A leucine in a loop of 4-hydroxy-4-methyl-2-oxoglutarate aldolase lay at the centre of the site addressed by an 87-residue minibinder. An aspartate and a tyrosine followed it in the chain, and a nearby target helix presented a glutamate and an arginine. The binder met this surface with its second and third helices. All structures and binding effects described here were computed, and none was measured by experiment.

Target sequence: MSDTPDLKTADLCDAHSGTPQFQVAEPGFLDYGGRLSFFGPISTVRAPEDNSLVRKALEEPGQGRVLVVDGGGSRRCALVGDVLAALGQKNGWAGVVVNGCIRDAEEVGRTDIGVKALGTHPLKSSKRNEGQRDVEVRFAGVTFVPGHHLYADADGIVTSQQALR

Starting binder, the first lead: MSEEEIEKTIEEFEKLVDEKLKKIRKVASKEELSKEDWLEIFSLTQSAIRIWRKYNQKTKNEKIQKALSKKFKEIKKLYNEIVERLQ

This is the structural model for those sequences.
């Protein structure tokens, strides 16, 4: 039995809301992954309907990081599917937050990794090695900065410049 | 799992999800959706997916998995149709 207290973004908001380095994401990200609560240092990919860099990031040792994928909110293709979710789990990533869509949602839901996304789409994205890795990305009222910290659960997503756990 | 336990599990799962879908459809039946209506639909969809995930993680029984897949397709279809109205 784990002695670690459960993560609650509501508690983090109660403690830190209103400080300049604490951010709360607007709602709109559905929980598709097998891990409902997750957190870690941020790594980012700006993915213009191309998931080449998402794959490259998830191939790295995750070391408990959360990959934030800015797909520009596109609902025209999927940036993450069952293979990439499994890769992230295998490599020790805590989760993936997708400003865009995923696919293979049934398999993703059985994979022990956090996955938040706007929705699902059956079409895969391009593989033309486009995008940027570990740049600041902004969506849902939050600027996601590589190396800052992300916390997620069923209630939402919050970020902080400094680790809160 | 016995056949009786499988059927009871499916019935419980479907009832819980259908309750959420009914509420979603009621809110979505409005001609125009406010920001508050949208947030309610999102919250109900999250609840439906959370119920689905709970049962999806519980067993790999083929009959239960078939019921899960069917209901998940319903959740996705309904939510995607509503999201299309925002674009």
């Amino acid at each position: 039995m784990s002695d670690t207290p459960d993560l609650k973004t509501a508690d983090l908001c109660d403690a830190h809301s209103g400080t300049p380095q604490f951010q709360v994401a607007e709602p709109g990200f559905l929980d598709y992954g097998g891990r409902l609560s997750f957190f870690g240092p941020i790594s980012t990919v700006r993915a213009p309907e191309d998931n080449s860099l998402v794959r490259k990031a998830l191939e790295e040792p995750g070391q408990g990081r959360v990959l934030v994928v800015d797909g520009g909110g596109s609902r025209r293709c999927a940036l993450v599917g069952d293979v990439l979710a499994a890769l992230g789990q295998k490599n020790g990533w805590a989760g993936v937050v997708v400003n865009g869509c995923i696919r293979d949602a049934e398999e993703v839901g059985r994979t022990d990794i956090g996955v938040k996304a706007l929705g699902t789409h059956p079409l895969k994205s391009s593989k033309r090695n486009e995008g940027q890795r570990d740049v600041e990305v902004r969506f849902a009222g939050v600027t996601f900065v590589p190396g800052h910290h992300l916390y997620a659960d069923a209630d939402g997503i919050v970020t902080s410049q400094q680790a809160l756990r | 799992m016995s056949e009786e336990e499988i059927e009871k599990t499916i019935e419980e799962f479907e009832k819980l999800v259908d309750e959420k879908l009914k509420k979603i459809r009621k809110v979505a039946s409005k001609e125009e959706l406010s920001k508050e209506d949208w947030l309610e639909i999102f919250s109900l969809t999250q609840s439906a997916i959370r119920i689905w995930r709970k049962y999806n993680q519980k067993t790999k029984n083929e009959k239960i998995q078939k019921a899960l897949s069917k209901k998940f397709k319903e959740i996705k279809k309904l939510y995607n149709e509503i999201v299309e109205r925002l674009q």

## Position 57

Asparagine in place of the binder's Gln57 left predicted affinity essentially unchanged. From the second helix, glutamine had hydrogen-bonded to the backbone of target Gly34, whereas the shorter amide only grazed target Gly109. That hydrogen bond apparently contributed little, and the starting design remained the current lead.

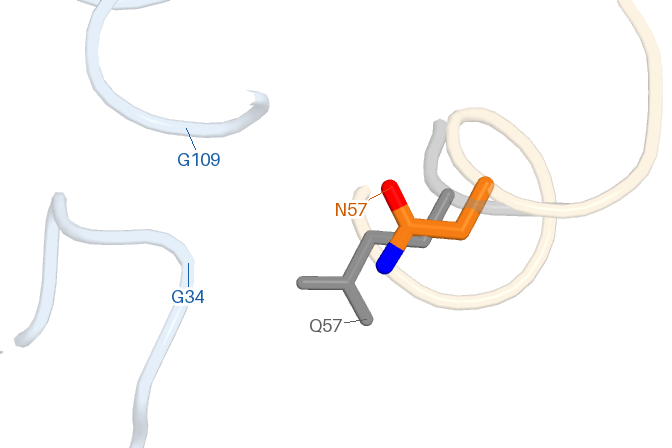
Asparagine (orange) in place of binder Gln57 (gray), with target Gly34 and Gly109 (blue). Here and below, any dashes link polar atoms that lie close in one sampled model; the text counts only contacts that most of the models share.

## Proline at 42

Predicted affinity fell steeply with proline in place of Phe42, also in the binder's second helix. The phenyl ring had rested against Gly28, Phe29 and Leu30 of the target loop, and the mutant could not be placed reliably on the target. Proline lacks both the broad ring face and the backbone NH that a helix uses, so either loss may have been responsible.

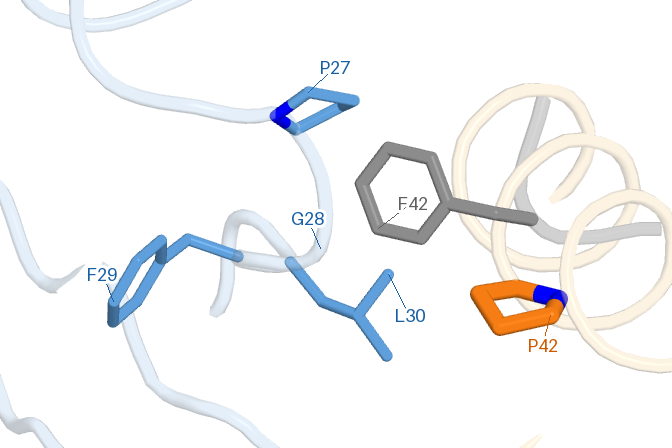
Proline in place of binder Phe42, with target Pro27, Gly28, Phe29 and Leu30.

## Aspartate at 42

Aspartate in place of Phe42 was predicted to impair binding severely. Again no dependable binding geometry emerged. A small, charged side chain is a poor partner for the largely nonpolar stretch that the ring had covered, and the two mutants together suggested a need for hydrophobic bulk here. Phe42 was retained.

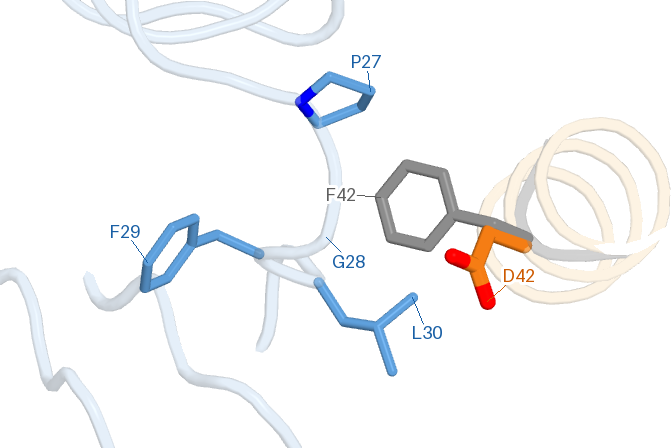
Aspartate in place of binder Phe42, laid onto the earlier design's pose, with target Pro27, Gly28, Phe29 and Leu30.

## Position 65

In the binder's third helix, leucine in place of Gln65 was expected to help. Glutamine had made a hydrogen bond with target Arg110, which leucine merely brushed, and binder Gln46 also lost its bond to the backbone of target Phe29. These contacts did not explain the gain, although leucine's strong preference for helices may have contributed. The mutant became the current lead.

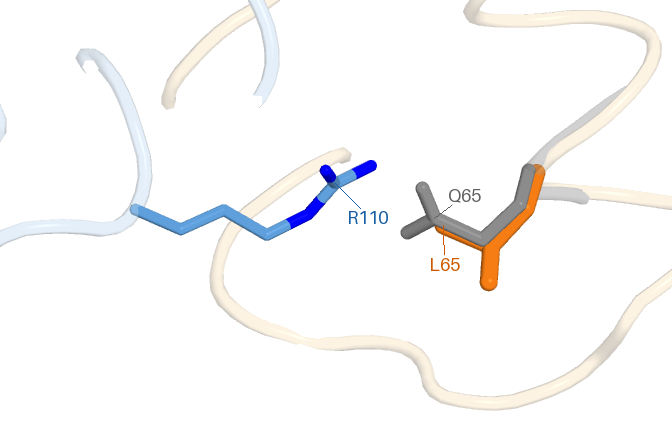
Leucine in place of binder Gln65, with target Arg110.

## Histidine at 72

Histidine in place of the binder's Phe72 caused a large fall in predicted affinity. This third-helix phenylalanine had lain against target Tyr32, Ala105 and Glu106, spanning loop and helix, while the mutant's position on the target was uncertain. Histidine is smaller and more polar, so an aromatic ring alone seemed insufficient. The substitution was not kept.

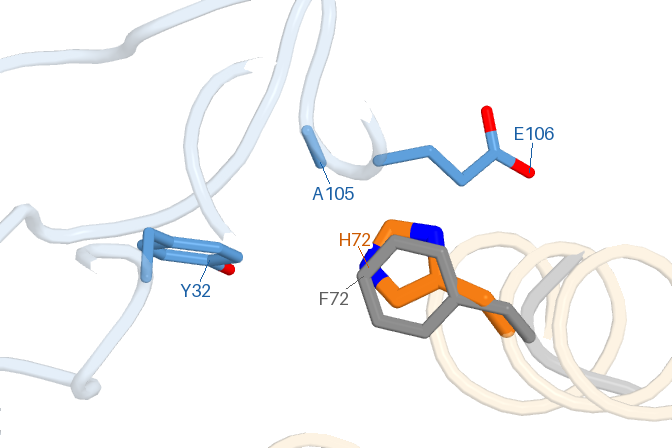
Histidine in place of binder Phe72, with target Tyr32, Ala105 and Glu106.

## Leucine at 53

With leucine in place of Arg53, in the binder's second helix, predicted affinity rose sharply. Arginine had donated hydrogen bonds to the backbone of target Asp31 and Gly33; leucine instead settled against target Asp31, Tyr32 and Gly109. One turn away, binder Arg50 gained a salt bridge with Asp31 and contact with target Leu36. Binder Gln46 also acquired a hydrogen bond to the backbone of target Ala154, while Phe72 lost touch with target Glu106.

The compact hydrophobic side chain probably fitted well between the target's loop and helix while leaving Arg50 room to pair with the aspartate. This mutant, carrying Leu53 and Leu65, became the current lead.

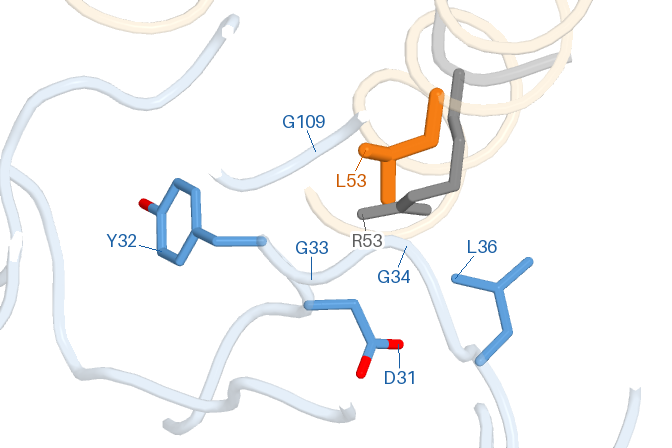
Leucine in place of binder Arg53, with target Asp31, Tyr32, Gly33, Gly34, Leu36 and Gly109.

## Position 69

Arginine in place of Ser69, in the binder's third helix, was predicted to improve binding. Serine had offered target Glu106 a hydrogen bond, whereas arginine lay along the glutamate and formed a salt bridge with it. Complementary charge and a larger contact surface plausibly accounted for the gain. Arg69 joined the two leucines in the current lead.

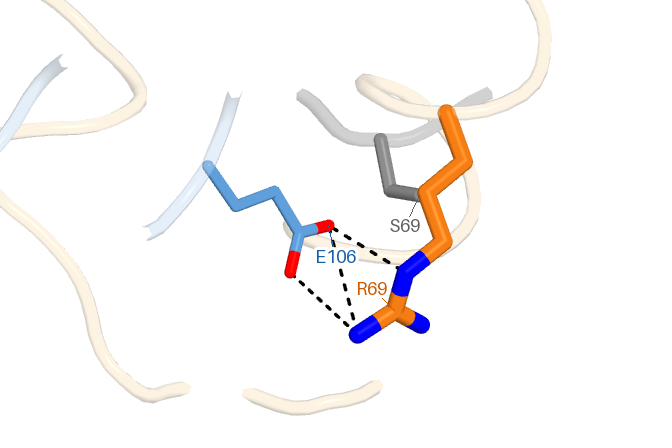
Arginine in place of binder Ser69, with target Glu106.

## Arginine at 53

Arginine in place of Leu53, restoring the binder's starting residue, was expected to hurt. It hydrogen-bonded to the backbone of target Asp31 and touched Leu36 and Gly109, but gave up leucine's contact with Tyr32. Binder Arg50 lost its salt bridge to Asp31 and its contacts with target Leu36 and Ala154, which suggested that the two arginines competed for the same region. Leu53 stayed.

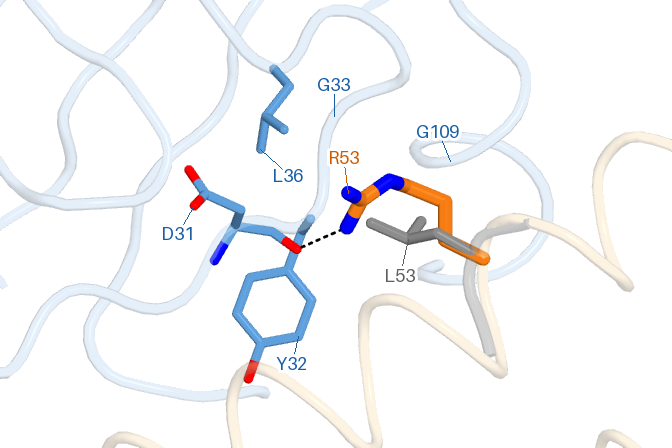
Arginine in place of binder Leu53, with target Asp31, Tyr32, Gly33, Leu36 and Gly109.

## Tyrosine at 53

Predicted affinity fell far below that of the current lead with tyrosine in place of Leu53. The ring left leucine's seat among target Asp31, Tyr32 and Gly109 to lie against Gly34 and Leu36, hydrogen-bonding to the Gly34 backbone. Binder Arg50 lost its salt bridge, Gln46 its packing against Asp31, and Trp52 its contact with target Ala105. Like arginine, tyrosine appeared too large to fit without disturbing its neighbours.

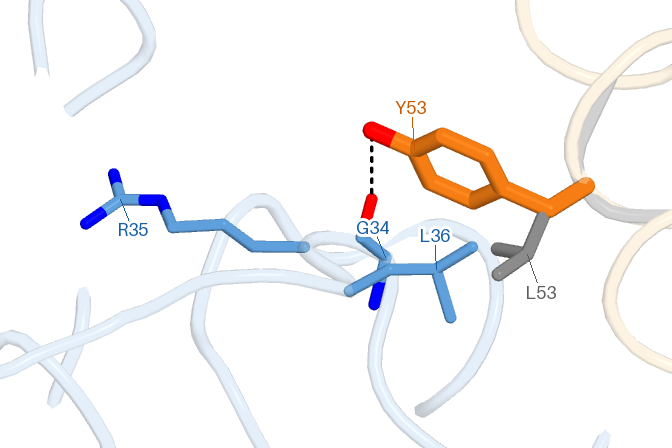
Tyrosine in place of binder Leu53, with the old binder laid onto the new pose beside target Gly34, Arg35 and Leu36.

## Position 83

Arginine in place of Val83, near the end of the binder's third helix, was expected neither to help nor to hurt. Valine had scarcely reached target Arg75. Arginine made fuller contact but brought like charges together, and binder Thr45 lost contact with target Leu30. These effects may have cancelled, and the current lead kept valine.

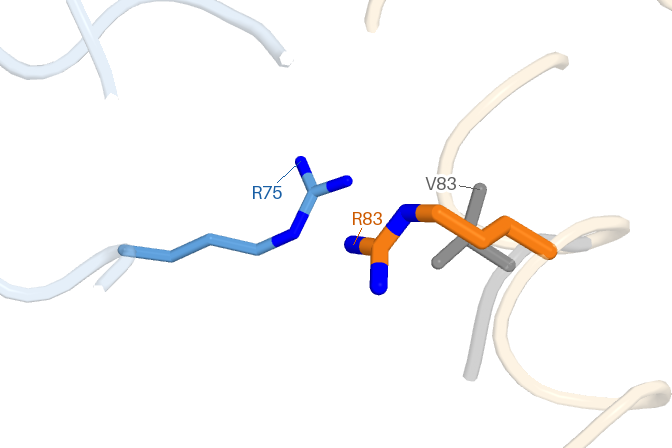
Arginine in place of binder Val83, with target Arg75.

## Position 11

Lysine in place of the binder's Glu11 made no appreciable difference to predicted affinity. Neither side chain engaged the target consistently from the first helix, so the charge reversal was probably too remote to matter. It was not carried forward.

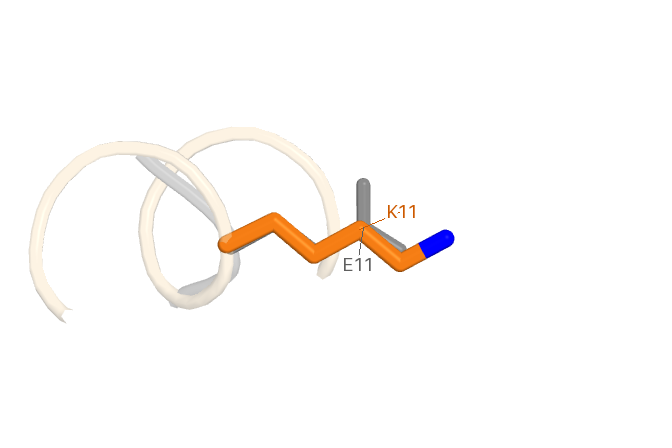
Lysine in place of binder Glu11, with no target residue near enough to be drawn.

## Position 46

Predicted affinity held steady with alanine in place of Gln46, in the binder's second helix. Glutamine had lain against target Leu30 and Asp31 and hydrogen-bonded to both the backbone and side chain of the aspartate. Alanine only skimmed Leu30, and Asp31 also lost its salt bridge with binder Arg50 and its contact with Leu53. The contacts did not explain this tolerance, which cautioned against crediting that salt bridge alone for the results at position 53. The current lead kept Gln46.

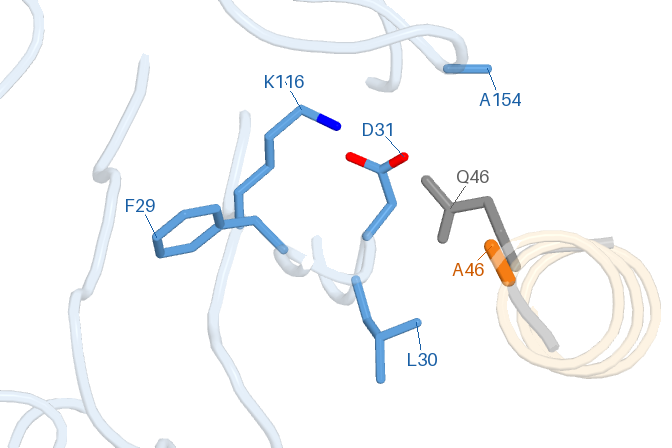
Alanine in place of binder Gln46, with target Phe29, Leu30, Asp31, Lys116 and Ala154.

## Methionine at 76

Methionine in place of Lys76, in the binder's third helix, was predicted to leave binding about the same. Lysine had hydrogen-bonded to the backbone and side chain of target Thr120, whereas methionine leaned against target Tyr32. Nonpolar contact from a similarly long, flexible chain seemed to offset the lost bonds. Lysine remained in the current lead.

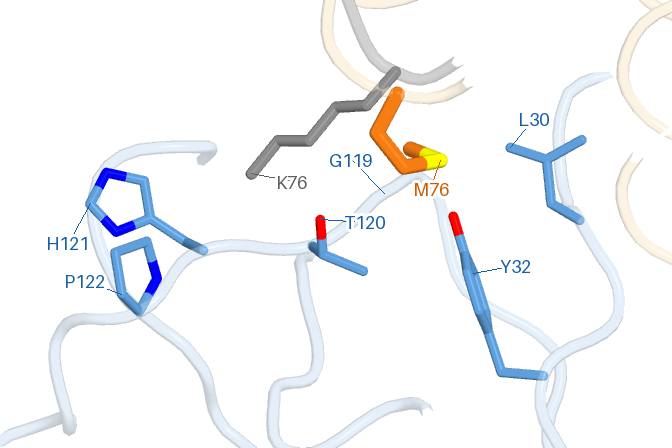
Methionine in place of binder Lys76, with target residues including Leu30, Tyr32 and Thr120.

## Isoleucine at 76

Isoleucine in place of Lys76 was predicted to impair binding. It lost lysine's hydrogen bonds and made only glancing contact with target Tyr32 and Thr120. Binder Phe72 also parted from Thr120, although Gln57 gained a bond to the backbone of target Gly34. The shorter, β-branched side chain probably lacked the reach of lysine or methionine, and it was set aside.

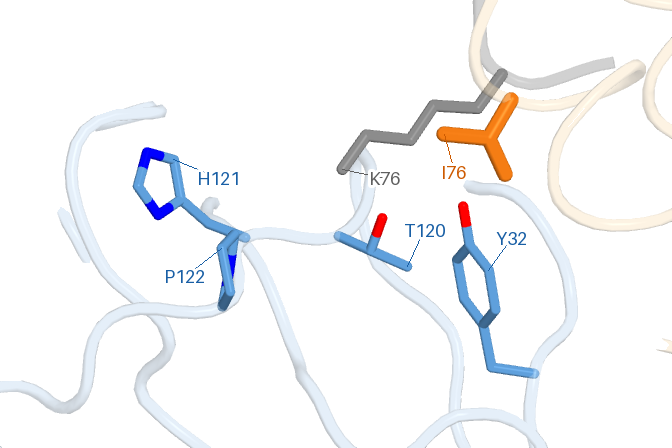
Isoleucine in place of binder Lys76, with target Tyr32, Thr120, His121 and Pro122.

## Threonine at 72

With threonine in place of the binder's Phe72, predicted affinity fell. In the current lead the ring touched target Tyr32, Ala105 and Thr120, but threonine made no lasting contact with the target. Taken with the larger fall for histidine, this pointed to a preference for a side chain both bulky and nonpolar.

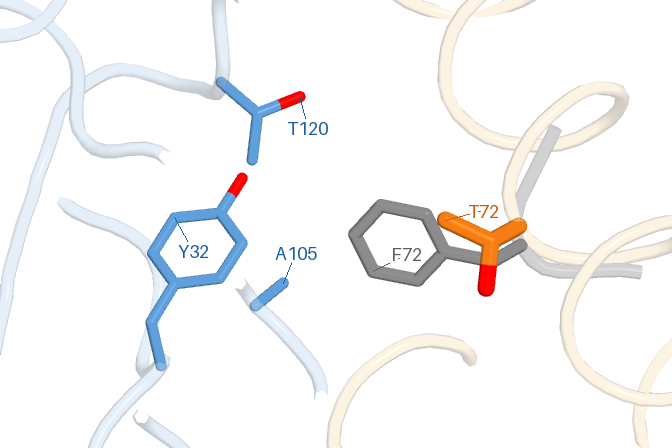
Threonine in place of binder Phe72, with target Tyr32, Ala105 and Thr120.

## What the predictions favored

The best design of the series carried leucine in place of Arg53, leucine in place of Gln65 and arginine in place of Ser69. Its predicted affinity was far above that of the starting binder, and its interface was modelled with confidence.

Final binder: MSEEEIEKTIEEFEKLVDEKLKKIRKVASKEELSKEDWLEIFSLTQSAIRIWLKYNQKTKNEKILKALRKKFKEIKKLYNEIVERLQ

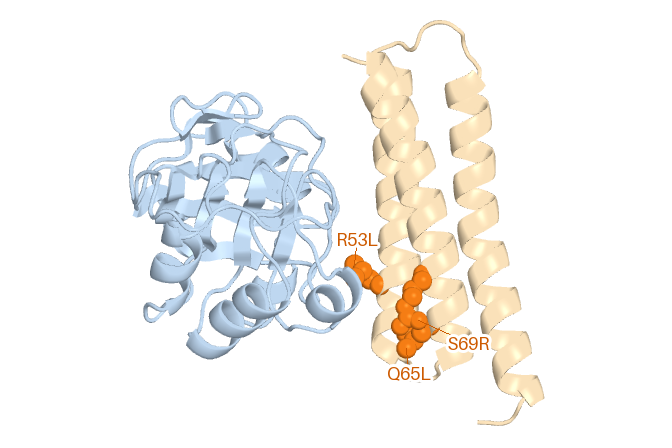
The final complex, with the target pale blue, the binder pale orange and the side chains that differ from the start as orange spheres.

The predictions favored phenylalanine at binder position 42, covering the target loop from Pro27 to Leu30, and at position 72, against target Tyr32, Ala105 and Thr120. Binder Thr45, Ile49 and Tyr79 also surrounded Leu30, though they were not varied. Position 53 was best served by compact, hydrophobic leucine, and position 69 by arginine facing target Glu106. Position 76 accepted a long, flexible side chain, charged or neutral, and leucine was preferred at 65 for reasons the contacts left unclear.

The substitutions tried at binder positions 11, 46, 57 and 83 mattered little, even where hydrogen bonds were lost. The predictions argued against proline or aspartate at 42, smaller polar residues at 72, oversized side chains at 53 and β-branched isoleucine at 76.